Biochemist: The target is glucosamine-6-phosphate deaminase from Paenibacillaceae, with this sequence: MNILTFQTNEELNQIAAGIFASLIQTKPNAVLGLATGSTPIGIYQELIRLNEKKYVSFKNVRSFNLDEYVGLPEGHPESYMSFMNKQLFDHIDINKDNTRVPNGNAADLEHECKQYDEMLSDASIDLQLLGLGHNGHIGFNEPDQNLHAGTHLVQLKEETRQANKRFFDSIDEVPTQAVTMGVGSILKAKMIMLVVRGADKADIVHRALTGPVTTEVPASLLQTHPNVVVLLDKEAAQHFHG

The starting design is a 73-residue minibinder: MEFYFEDGKARKIAEELAKKFDKKKLRDLFKSSGGDPVKFFIKFIKTAKKSYSSDDFSVVVQFFLEIYKEIRQ

Where does it sit?

Structural biologist: Every structure and binding effect here is computed, not measured. The binder lays its third and fourth helices across the target helix running through Glu11 and Thr26. Binder Val38, Phe41, Ile42 and Ile45 cover a hydrophobic patch formed by target Ile15, Ile19, Met191 and Val229. The fourth helix follows a more polar surface, with its Leu65 nestled among target Ala21, Gln25, Leu50 and Tyr55.

Biochemist: What does the first step, F57Y+K69G, do?

Structural biologist: Both positions are on the binder's fourth helix, where Phe57 rests against target Glu11 and Ile15, and Lys69 against target Gln25. The variant ranks far worse than the start and is dropped. It docks differently, with Tyr57 hydrogen-bonding to target Ser22 and the backbone of Ile19 and Leu23, while Gly69 has no lasting contact. The added hydroxyl may suit the original site poorly, or glycine may loosen the helix.

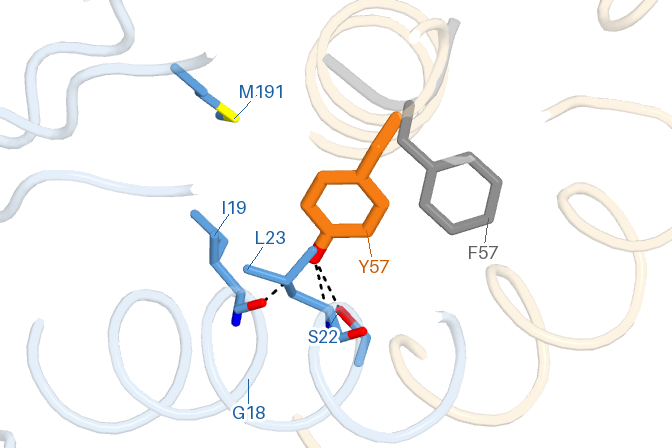
F57Y near target Ile19, Ser22, Leu23 and Met191, with the old binder laid onto the new pose, the old side chain gray, the new one orange and target residues blue. In every panel, a dashed line is a polar contact in that particular model; the text follows the consensus of the predictions, so the two can differ.

Biochemist: And K49R+Q62E?

Structural biologist: Binder Lys49, on the third helix, hydrogen-bonds to the backbone of target Thr5, and Gln62, on the fourth, to target Tyr55. Predicted affinity is higher, making this the best design so far. Binder Arg49 keeps the backbone bond, leans on target Phe6 and forms a salt bridge with target Glu11. Binder Glu62 stays against Tyr55 and pairs with the target's own Arg49 and Lys53. Matching charges probably helps, though neither edit can be credited alone.

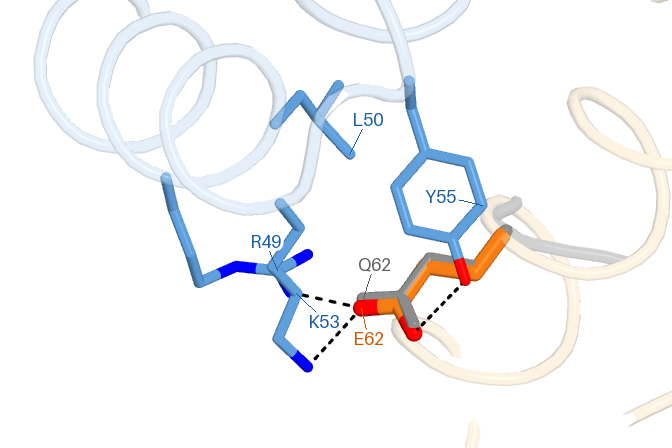
Q62E beside target Arg49, Leu50, Lys53 and Tyr55.

Biochemist: How does E16S+Y68L compare with that?

Structural biologist: Glu16, on the binder's first helix, has no regular target partner. Tyr68, on the fourth, touches target Gln25 and hydrogen-bonds to Thr26. The pair outperforms the best design so far in silico, and both edits stay. Ser16 remains unengaged, while Leu68 settles against target Ser22 and Thr26, and binder Val38 gains contact with target Leu23. Replacing the bulky ring may let the helices seat better, but an indirect effect of Ser16 is possible.

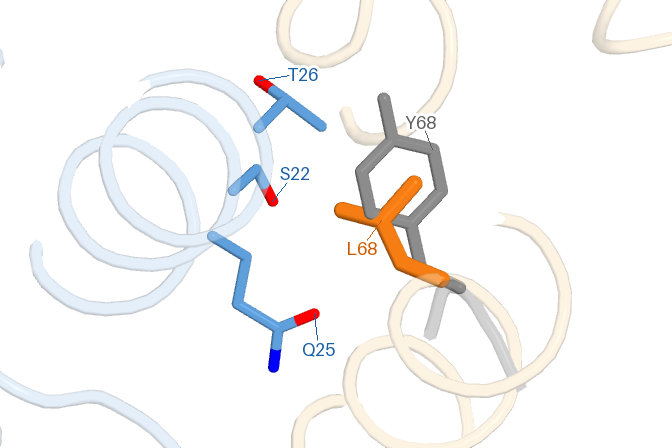
Y68L beside target Ser22, Gln25 and Thr26.

Biochemist: What about K46Q+K69N?

Structural biologist: Binder Lys46, on the third helix, hydrogen-bonds to target Asn2, and Lys69 now bonds through its backbone to target Gln25. The variant ranks about the same, so neither edit is kept. Gln46 trades the Asn2 bond for contact with target Leu4. Asn69 preserves the backbone bond, which needs no particular side chain and may explain the tolerance there.

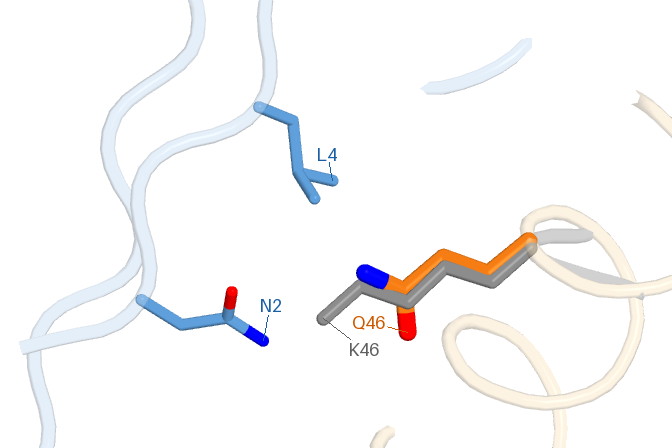
K46Q beside target Asn2 and Leu4.

Biochemist: What happens with S58N+F64N?

Structural biologist: On the binder's fourth helix, the backbone of Ser58 hydrogen-bonds to target Gln14, and Phe64 only grazes target Ser22. This variant is expected to be a weaker binder and is set aside. Asn58 just brushes target Gln14 and Arg49, Asn64 stays marginal, and binder Val38 loses contact with target Ile19. Phe64 may support the binder's own fold, and asparagine, a poor helix former, could be costly at either position.

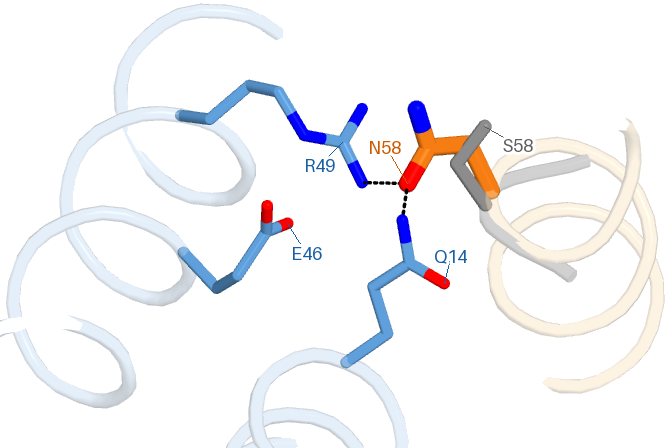
S58N near target Gln14, Glu46 and Arg49.

Biochemist: And E66Q by itself?

Structural biologist: Glu66, on the binder's fourth helix, lies against target Tyr55. The edit ranks higher and joins the best design so far. Gln66 keeps that contact and adds a hydrogen bond to the tyrosine, although binder Lys69 and Arg72 lose their bonds to target Gln25. Here the gain belongs to a single edit. The new bond is a plausible cause, as is removing a negative charge one turn from binder Glu62.

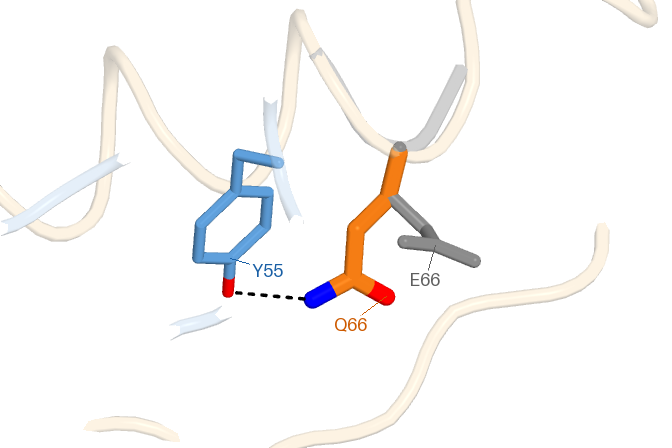
E66Q beside target Tyr55.

Biochemist: How does F5Y+F64E fare?

Structural biologist: Phe5, in a binder loop, hardly reaches target Tyr55, and binder Phe64 skims target Ser22. Predicted affinity is lower, so the edits are discarded. Tyr5 stays peripheral. Glu64 gains a hydrogen bond to Ser22, but binder Glu62 and Gln66 lose theirs to Tyr55. Those losses, or the missing ring at 64, may outweigh the new bond.

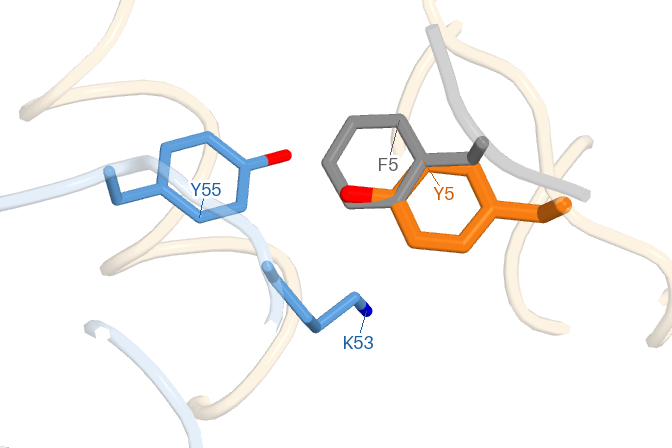
F5Y near target Lys53 and Tyr55, with the old binder laid onto the new pose.

Biochemist: What comes of P37G+F57I?

Structural biologist: Pro37, on the binder's third helix, touches target Thr26, and binder Phe57 still meets target Glu11 and Ile15. Predicted affinity is essentially unchanged, and the best design so far stands. Gly37 makes only glancing contact, while Ile57 reaches the same partners as the ring did. That suggests position 57 can use a nonpolar side chain that isn't aromatic.

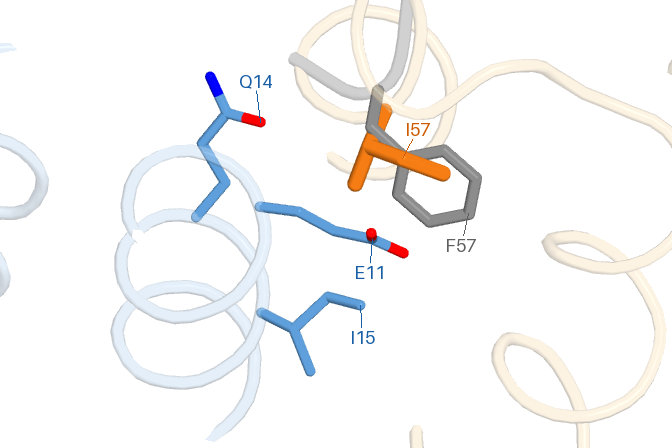
F57I beside target Glu11, Gln14 and Ile15.

Biochemist: And F5Y+F64R?

Structural biologist: Again, binder Phe5 and Phe64 make only faint contact with target Tyr55 and Ser22, respectively. This step underperforms by a wide margin in silico and is not kept. No reliable docking emerges, so contacts cannot explain it. Each polar replacement of Phe64 accompanies a decline, which fits a structural role for the ring, though each comes with another edit.

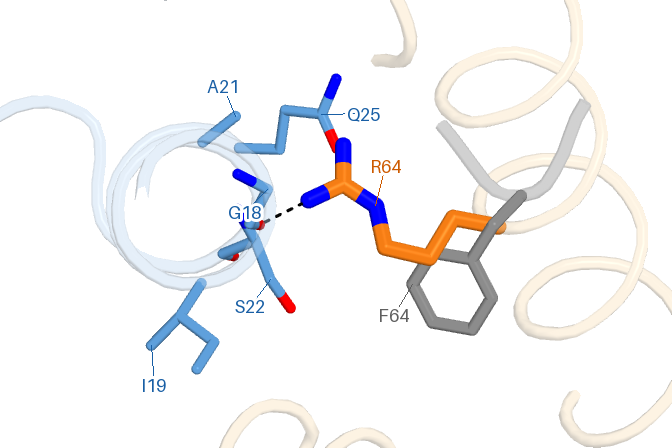
F64R with target Gly18, Ile19, Ala21, Ser22 and Gln25.

Biochemist: What does I42F+E62H do?

Structural biologist: Binder Ile42 sits on target Ile19 and Val229 in the hydrophobic patch. Binder Glu62 makes salt bridges with target Arg49 and Lys53 and a hydrogen bond with Tyr55. The variant ranks far lower and is dropped. Its placement is too uncertain to read contacts from. Phenylalanine might crowd the patch, and histidine lacks the negative charge those salt bridges need.

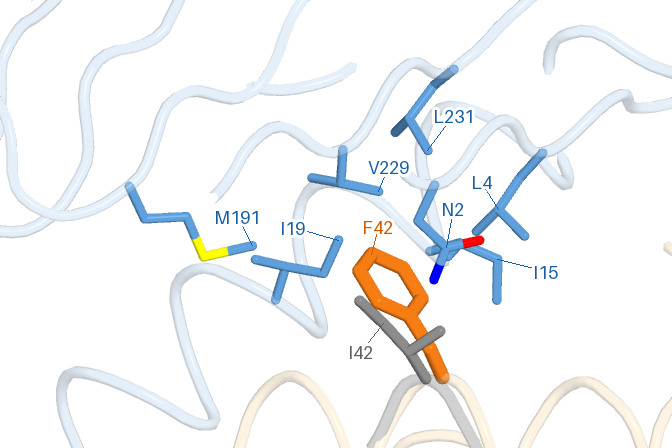
I42F near target Leu4, Ile19, Met191 and Val229, with the variant laid onto the earlier design's pose.

Biochemist: How about F41L+I45F?

Structural biologist: On the binder's third helix, Phe41 covers target Ile15, Gly18 and Ile19, and Ile45 also touches Ile15. The result ranks about level with the best design so far and is not adopted. Leu41 gives up Ile15, while Phe45 spans target Phe6, Glu11 and Ile15. The larger side chain seems to make up for the smaller one a turn away.

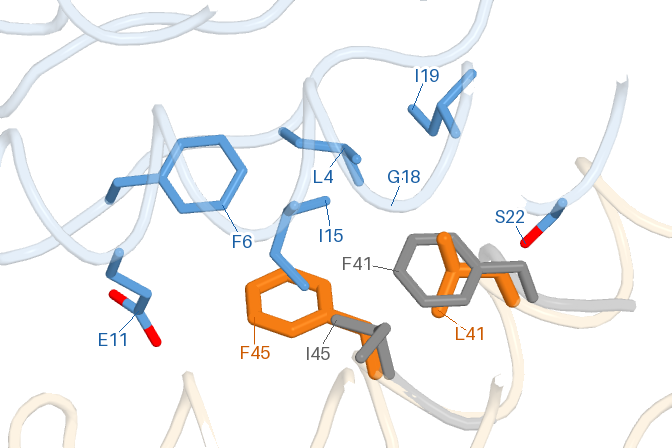
F41L+I45F beside target Phe6, Glu11, Ile15, Gly18 and Ile19.

Biochemist: And E62D+Q66I?

Structural biologist: Binder Glu62 and Gln66 both hydrogen-bond to target Tyr55, and Glu62 also pairs with target Arg49 and Lys53. A weaker binder is expected, so neither edit stays. Both new residues touch Tyr55 without hydrogen-bonding to it, and Asp62 keeps only the salt bridge to target Arg49. Aspartate is probably too short to reach every partner, and isoleucine's side chain has no polar group to offer.

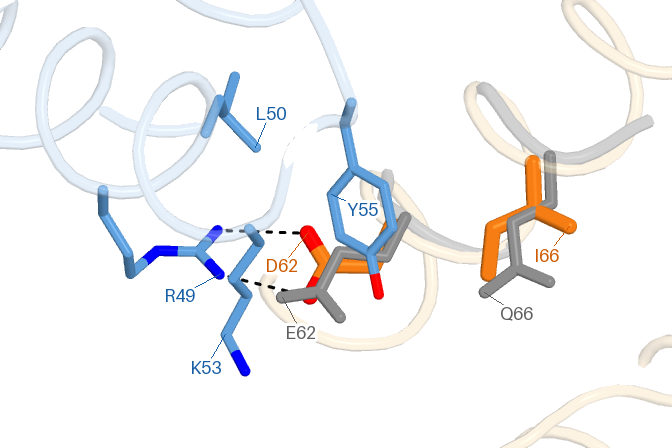
E62D+Q66I beside target Arg49, Leu50, Lys53 and Tyr55.

Biochemist: What happens with S58I+L68R?

Structural biologist: Binder Ser58 now only brushes target Gln14 and Arg49, while binder Leu68 rests on target Ser22 and Thr26. The variant performs about equally in silico and is not carried forward. Ile58 makes fuller contact with target Gln14 and Arg49, and Arg68 hydrogen-bonds to target Gln25 and Thr26. These additions bring no evident gain, perhaps because they cost the leucine's packing.

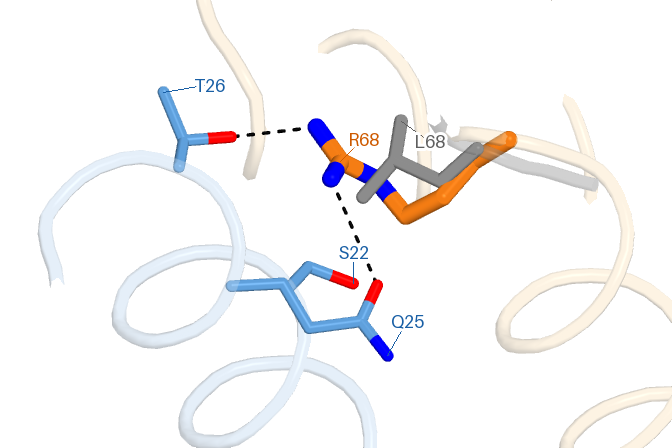
L68R beside target Ser22, Gln25 and Thr26.

Biochemist: Where does K39P+Q66S land?

Structural biologist: Lys39, on the binder's third helix, scarcely meets target Asn227, while binder Gln66 lies against target Tyr55 and hydrogen-bonds to it. This step ranks worse and is set aside. Pro39 has no persistent partner, and the short Ser66 loses the bond and most of the contact with Tyr55. That could explain the decline, but so could proline distorting its helix.

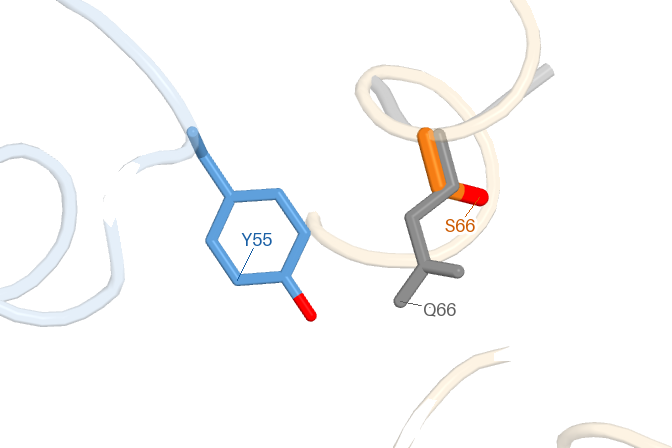
Q66S near target Tyr55.

Biochemist: And L65M+L68Q?

Structural biologist: Binder Leu65 sits among target Ala21, Gln25, Leu50 and Tyr55, with binder Leu68 on target Ser22 and Thr26. Predicted affinity is about the same, and the edits are not kept. Met65 exchanges Leu50 for Ser22 while holding its other partners, and Gln68 hydrogen-bonds to target Gln25. Flexible methionine apparently fills much the same space, and this polar edge seems to accept either packing or hydrogen bonding from position 68.

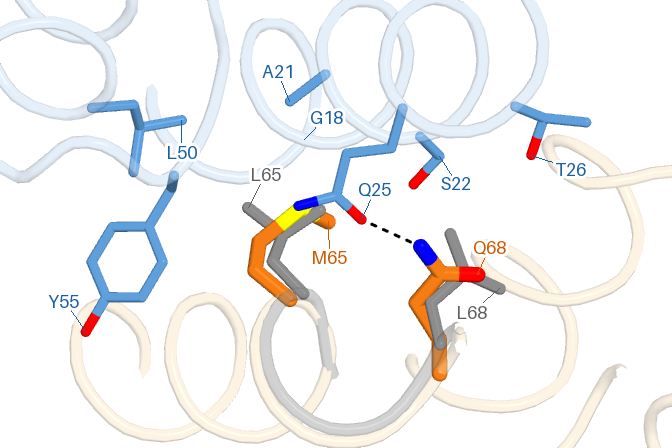
L65M+L68Q beside target Ala21, Ser22, Gln25, Thr26, Leu50 and Tyr55.

Biochemist: Which design is best overall?

Structural biologist: The one carrying E16S+K49R+Q62E+E66Q+Y68L. It ranks far better than the start, and its interface is predicted with confidence. Its sequence is: MEFYFEDGKARKIAESLAKKFDKKKLRDLFKSSGGDPVKFFIKFIKTARKSYSSDDFSVVVEFFLQILKEIRQ

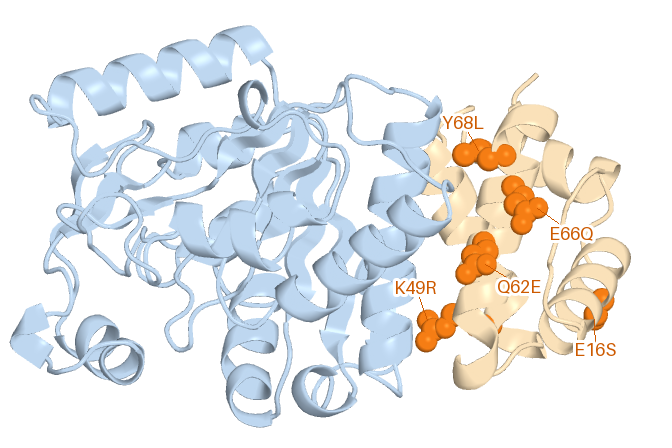
The whole final complex, with the target pale blue, the binder pale orange and the side chains that differ from the start as orange spheres.

Biochemist: So what does this target want from a binder?

Structural biologist: The predictions favor a hydrophobic center flanked by matched polar groups. Nonpolar side chains at binder positions 38, 41, 42, 45 and 57 cover the patch around target Ile15 and Ile19, with some freedom of shape at 41, 45 and 57. Leucine or methionine at 65 fits beside target Ala21 and Tyr55.

On the flanks, they favor arginine at binder position 49 facing target Glu11, glutamate at 62 reaching target Arg49 and Lys53, and glutamine at 66 bonding to target Tyr55. Only that glutamine's benefit is isolated by a single edit. At binder position 68, leucine appears preferable to tyrosine, though arginine and glutamine seem tolerated.

The cautions all come from paired edits, so blame is uncertain. The predictions favor keeping binder Phe64 over polar replacements, even though it hardly meets the target. They also favor avoiding tyrosine at 57, phenylalanine at 42, glycine at 69, proline at 39, and side chains at 62 and 66 that give up the polar network around target Tyr55.